# A nanobody against a DUF2397 family protein

The starting design is a nanobody (VHH) that sits against a helical surface and an adjoining loop of a DUF2397 family protein from Halobacillus yeomjeoni. Every structure and effect here is computed rather than measured, resting on how a prediction model rates the interface.

Target sequence: MNGIRKPLLQETLYLCTDQWVYRVIIHYCYKRYKGSDGYVSPEELLEYLQGTEEFENYSLEEVEHDLKALELLGNLVSTNEQHETQESGSKSEVRYKVSEVTVGFQKVIERLESTKLEKHAI

Starting nanobody: QVQLVESGGGLVQAGGSLRLSCGASGTTVSDYLMGWYRQASGKQRELVASITRKGKTDYADSVKGRFTISRDNAKNTVYLQMNSLKPEDTAVYYCKATRVIDYDLIAYWGQGTQVTVSS

The two are predicted to dock like this:
Amino acid sequence: MNGIRKPLLQETLYLCTDQWVYRVIIHYCYKRYKGSDGYVSPEELLEYLQGTEEFENYSLEEVEHDLKALELLGNLVSTNEQHETQESGSKSEVRYKVSEVTVGFQKVIERLESTKLEKHAI
Amino acid sequence: QVQLVESGGGLVQAGGSLRLSCGASGTTVSDYLMGWYRQASGKQRELVASITRKGKTDYADSVKGRFTISRDNAKNTVYLQMNSLKPEDTAVYYCKATRVIDYDLIAYWGQGTQVTVSS
Repeated sequence: MNGIRKPLLQETLYLCTDQWVYRVIIHYCYKRYKGSDGYVSPEELLEYLQGTEEFENYSLEEVEHDLKALELLGNLVSTNEQHETQESGSKSEVRYKVSEVTVGFQKVIERLESTKLEKHAI
Repeated sequence: QVQLVESGGGLVQAGGSLRLSCGASGTTVSDYLMGWYRQASGKQRELVASITRKGKTDYADSVKGRFTISRDNAKNTVYLQMNSLKPEDTAVYYCKATRVIDYDLIAYWGQGTQVTVSS
């Protein structure tokens, strides 16, 4: 019942924003979710983005910024909640996973893409 | 059939230098994000250096200023120049080629070459 009353405005923004790299990031994180424990490090995501033609010049700073933005929007959850003190370690230990609501969105999108392909294959 | 073959590993004293090579067949290295990774005994594989198709390089903090990645497209080969080697650089070094097509990751690994740095 609580889910019916709660708007999902923030969590839907990645679907409609001109910052379409968010959709690419969520697509990758969703594929990792389906394959394993689903956690993605900033370094791993950087390799993925730099493997594309469109985002080949992305930096680690930009990746970290976008991952944090998607976390704040509610699309990702992170592992760093429990680090109260900044040890001399790096922030590269933070990892991200798609949130349950975002998994739901991506499952619907996946189904709709299958329907479009079947419709176009007349 | 993409194949990556590493060479140039071996035993070297601390402070010494080695140059690793990654030769590619079945593809063109200029079409890929190329990277060097290493895995020390009992540890996870970690990125050491990478070079994008347009030549942008990135390095792990532990090797910045000591290691240099480069690419020779005419020889279809990627290099890792390793200077001022330390015992903690001891690992198996792997070459990796990565490309994303239709947002699907395509990656190939070499078989690795051992680097051992003695004190």

Numbering is sequential along each chain, with no antibody scheme. From CDR3, Val100, Tyr103 and Leu105 meet target Tyr48 and its surroundings, while Asp104 pairs with target Lys31. Binder Leu33, Tyr37, Lys96 and Thr98 surround target Glu47, and CDR2 reaches target Gln50, Glu53 and Glu56. Each step is compared with the reference, the best design so far.

## CDR2 and the acidic loop

What happens when R53Y puts an aromatic ring in CDR2? The variant ranks far worse. Binder Arg53 forms salt bridges with target Glu53 and Glu56, whereas the tyrosine variant cannot be placed reliably. Losing a positive charge beside two carboxylates is a plausible cause.

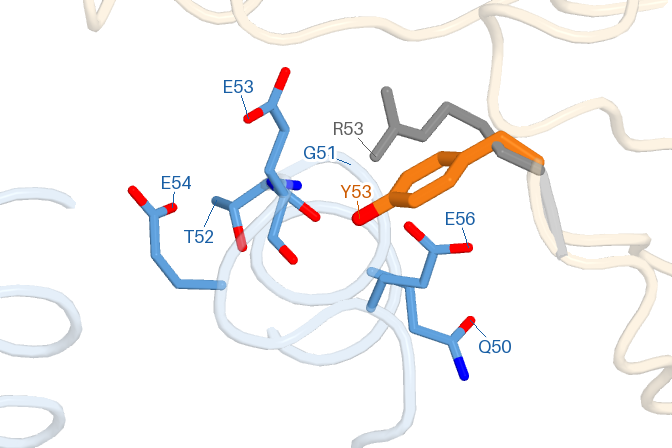
R53Y is laid onto the earlier pose, with the old side chain gray, the new one orange, and target residues including Glu53 and Glu56 blue. Only one of the repeated predictions is pictured each time, with dashes for its possible hydrogen bonds; the text goes by what most predictions agree on, which may be fewer bonds.

How does histidine fare at this position, in R53H? It too is computed to be strongly unfavorable. The arginine's salt bridges give way to an uncertain binding arrangement. Histidine is shorter and mostly neutral, so it probably supplies neither the reach nor the charge. Arg53 stays.

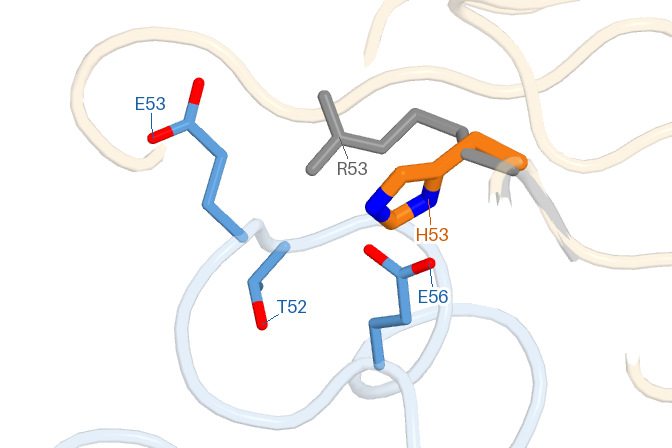
R53H is overlaid on the earlier pose near target Glu53 and Glu56.

## CDR1 and CDR3 against the helices

What does L33T do in CDR1? It is expected to reduce affinity. Binder Leu33 rests against target Glu47 and Gln50, but the threonine variant has no dependable placement, so its contacts cannot explain the decline.

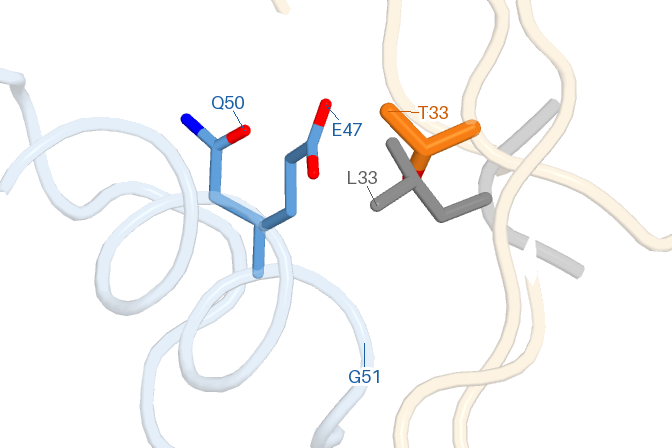
L33T appears beside target Glu47, Gln50 and Gly51.

What if a CDR3 substitution joins it, giving L33T/Y103M? The pair ranks worse than the reference, which remains the starting design. Besides giving up Leu33, it removes the ring of binder Tyr103, a residue that touches target Val24 and makes backbone hydrogen bonds to target His27 and Tyr48. The new pose is uncertain, and methionine's own effect is unclear because L33T is already unfavorable alone.

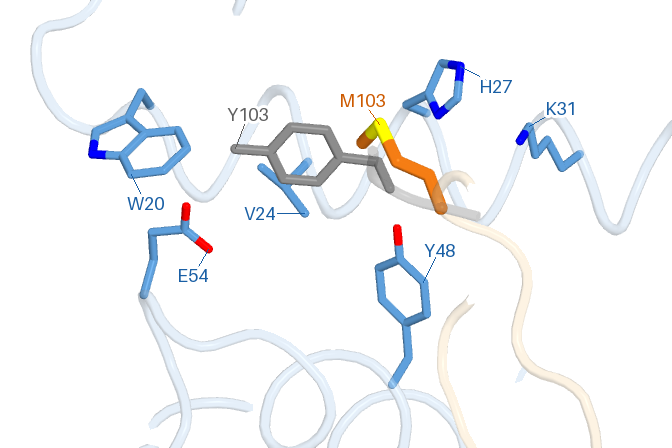
Y103M is shown among target Trp20, Val24, His27 and Tyr48.

## Around target Gln50 and Lys31

How does the complex respond to D58N/L105P? The pair is predicted to stabilize it, and both substitutions enter the reference. Binder Asn58 keeps the hydrogen bond that aspartate makes to target Gln50. Pro105 retains leucine's contact with target Tyr48 and adds target Lys31, while binder Tyr103 gains contact with target Thr52. Proline may steady CDR3, and removing a negative charge may suit this acidic surface, but neither substitution is tested alone.

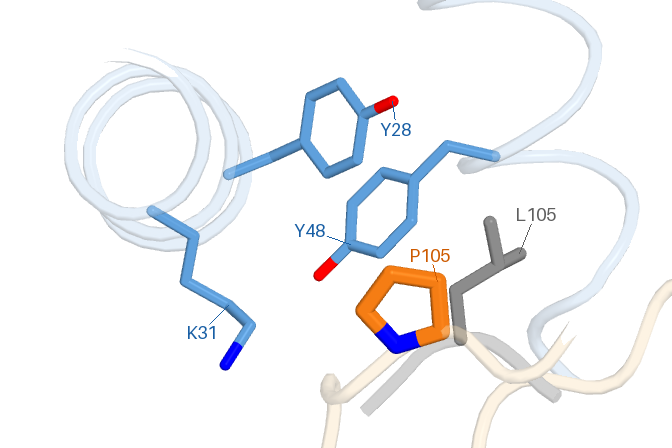
L105P is drawn with target Tyr28, Lys31 and Tyr48.

What follows from T52D/G55T in CDR2? The design ranks far worse, and the pair is dropped. Binder Thr52 touches target Gln50 and Glu56 and hydrogen bonds to the latter. Asp52 touches and hydrogen bonds to Gln50 only, and the nanobody adopts a different pose. Binder position 55 has no consistent target contact before or after. Repulsion from Glu56 or loss of glycine's flexibility could each contribute.

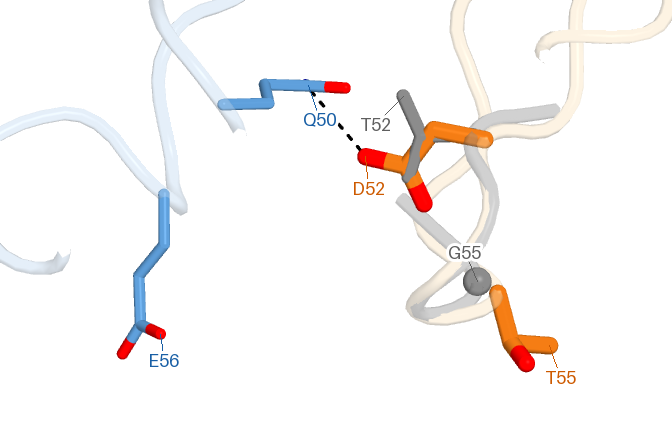
T52D/G55T is shown near target Gln50 and Glu56, with the old binder laid onto the new pose.

Where does G55P/P105R rank? It falls far below the reference. Binder Arg105 forms a salt bridge with target Glu47 in place of proline's packing against target Lys31 and Tyr48. Position 55 still makes no lasting contact, and binder Thr52 loses its hydrogen bond to target Glu56. Lost packing or a strained CDR2 may be responsible; either way, a new salt bridge does not guarantee a better design.

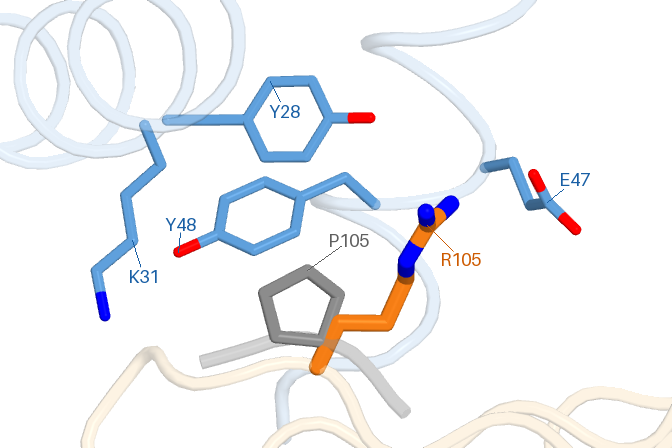
P105R appears with target Tyr28, Lys31, Glu47 and Tyr48.

What is the effect of D104W in CDR3? It is predicted to destabilize the complex considerably. The salt bridge from binder Asp104 to target Lys31 becomes a simple packing contact, and neighboring Tyr103 loses its backbone hydrogen bond to target His27. The bulky indole probably disturbs how the loop sits.

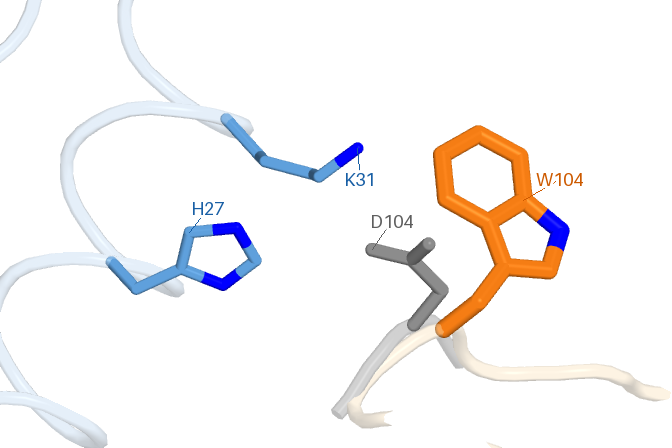
D104W is pictured beside target His27 and Lys31.

## Target Glu47 and the flanking contacts

How does T98L, at the base of CDR3, affect the design? It is computed to be favorable and is carried forward. Binder Thr98 hydrogen bonds to target Glu47, whereas Leu98 lies against that residue, and binder Leu33 gains contact with target Gly51. Glutamate has a nonpolar stem as well as a charged tip, and covering the stem may be worth more here than the hydrogen bond.

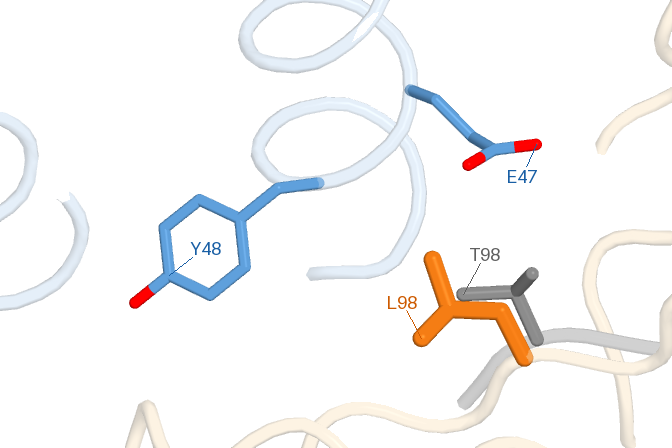
T98L is shown next to target Glu47 and Tyr48.

What comes of adding a positive charge to CDR2 with T52K? A large reduction in affinity is expected. Binder Lys52 still touches target Gln50 and Glu56, but it hydrogen bonds to the Glu56 backbone and forms no salt bridge. Binder Lys54 loses its backbone hydrogen bond to Glu56, and binder Asn58 its bond to Gln50. The long side chain seems to disrupt its neighbors, so threonine stays.

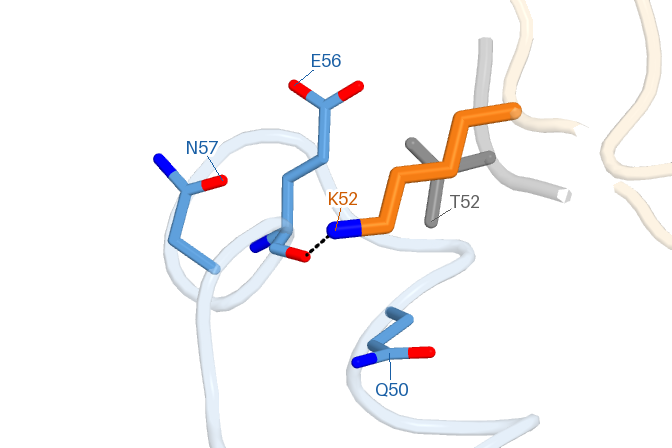
T52K is drawn with target Gln50, Glu56 and Asn57.

What happens when Y103I exchanges a ring for a branched chain? The variant ranks worse. In the current reference, binder Tyr103 contacts target Trp20, Val24, Thr52 and Glu54, hydrogen bonds to Glu54, and makes backbone bonds to His27 and Tyr48. Ile103 only touches His27 and keeps the Tyr48 bond. Binder Val100 gains a backbone bond with target Gly51, but binder Thr52 and Asp104 lose hydrogen bonds, and Pro105 parts from target Tyr28. Isoleucine appears too short to fill the ring's place.

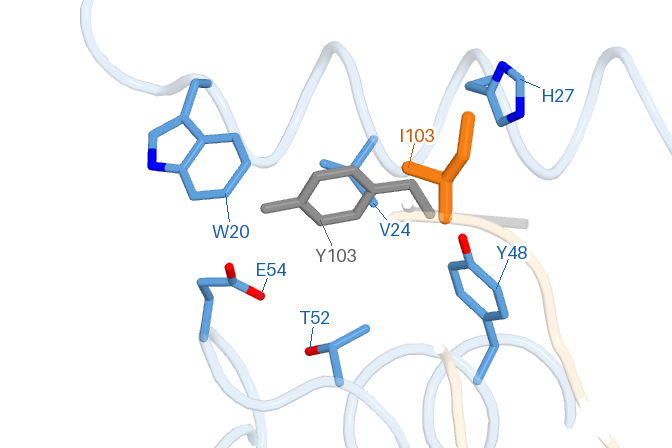
Y103I is shown amid target Trp20, Val24, His27, Tyr48, Thr52 and Glu54.

How does L33S fare in CDR1? It is expected to enhance affinity and joins the reference. Binder Leu33 lies against target Glu47, Gln50 and Gly51, while Ser33 only grazes Gly51. Elsewhere, framework Leu47 reaches target Glu43, and binder Lys54 trades its backbone hydrogen bond to target Glu56 for a salt bridge, as binder Thr52 lets go of Glu56. The small side chain may allow the nanobody to settle differently. Threonine's earlier result could reflect its branched shape or the different reference it is tested in.

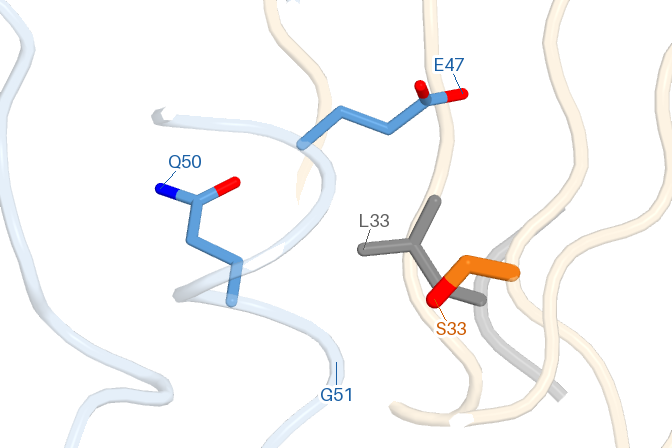
L33S appears alongside target Glu47, Gln50 and Gly51.

## Polar contacts across the site

What does T52Y do in this setting? It is computed to be highly unfavorable. Binder Thr52 now just brushes target Gln50, and Tyr52 presses against it more fully. However, the pose shifts, binder Asn58 loses its hydrogen bond to Gln50, and binder Val100 loses contact with target Thr52. The ring probably needs more room than the site offers.

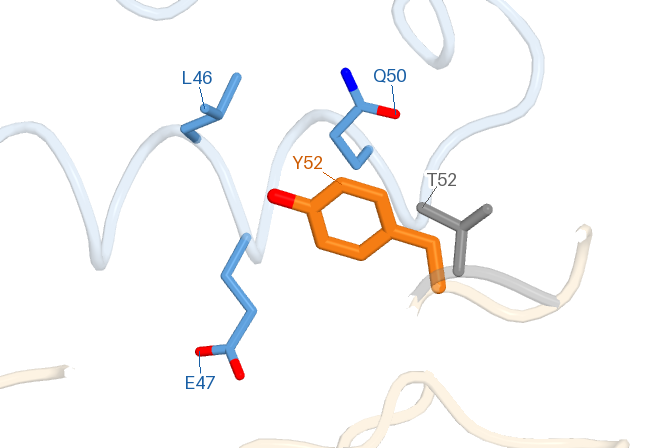
T52Y is pictured with target Leu46, Glu47 and Gln50.

What results when D104N removes a charge from CDR3? The ranking is essentially unchanged, and the reference keeps aspartate. Binder Asn104 preserves the hydrogen bond to target His27 and still touches target Lys31, though without the salt bridge. Together with D104W, this suggests that size and hydrogen bonding matter more here than charge.

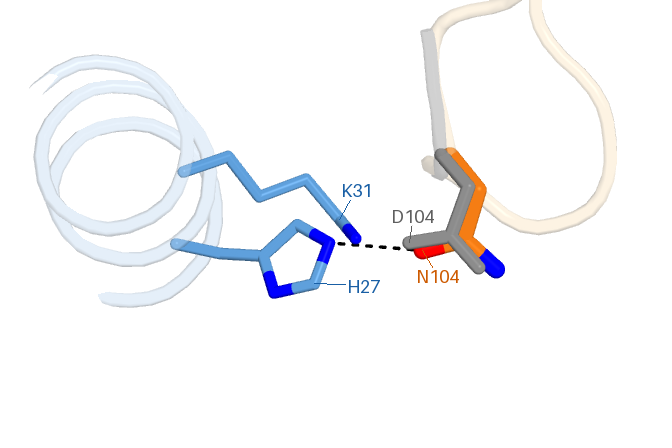
D104N is drawn beside target His27 and Lys31.

How does G35D/K56L, spanning CDR1 and CDR2, turn out? It is predicted to destabilize the complex greatly and is not kept. Binder Gly35 lightly contacts target Glu47, and binder Lys56 skims target Gln50, Glu56, Asn57 and Tyr58. The variant cannot be positioned with confidence. Both substitutions make the binder more negative near target glutamates, a possible cause, but their effects cannot be separated.

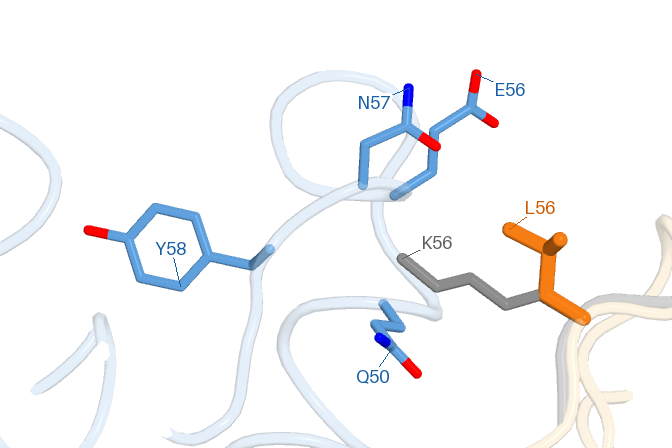
K56L is laid onto the earlier pose near target Gln50, Glu56, Asn57 and Tyr58.

## The whole interface

The best design overall carries L33S/D58N/T98L/L105P. It ranks far better than the start, and its interface is predicted with confidence.

Final nanobody: QVQLVESGGGLVQAGGSLRLSCGASGTTVSDYSMGWYRQASGKQRELVASITRKGKTNYADSVKGRFTISRDNAKNTVYLQMNSLKPEDTAVYYCKALRVIDYDPIAYWGQGTQVTVSS

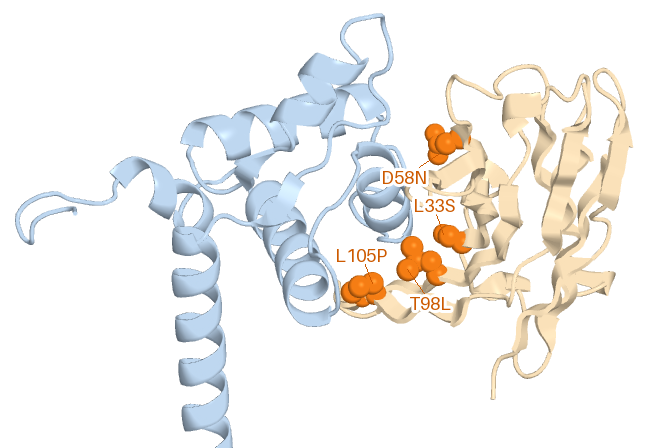
The final complex shows the target in pale blue and the binder in pale orange, with side chains that differ from the start as orange spheres.

The predictions favor a CDR3 fitted closely around target Tyr48, with Val100, an aromatic Tyr103, a compact hydrogen bonding residue at 104, and Pro105, whose benefit is seen only together with Asn58. At target Glu47, they favor nonpolar Leu98 alongside the binder's polar Tyr37 and Lys96, with a small serine nearby at 33. In CDR2, they favor keeping Arg53, although it has no steady contact in the final model, while Lys54 pairs with target Glu56 and Asn58 bonds to target Gln50. Framework Gln44 and Leu47 extend the interface to target Arg95 and Glu43.

The predictions disfavor lysine or tyrosine at binder position 52, tyrosine or histidine at 53, isoleucine at 103 and tryptophan at 104. Replacing binder Gly55 or adding acidic residues near the target's glutamates also looks risky, though that evidence comes only from paired substitutions.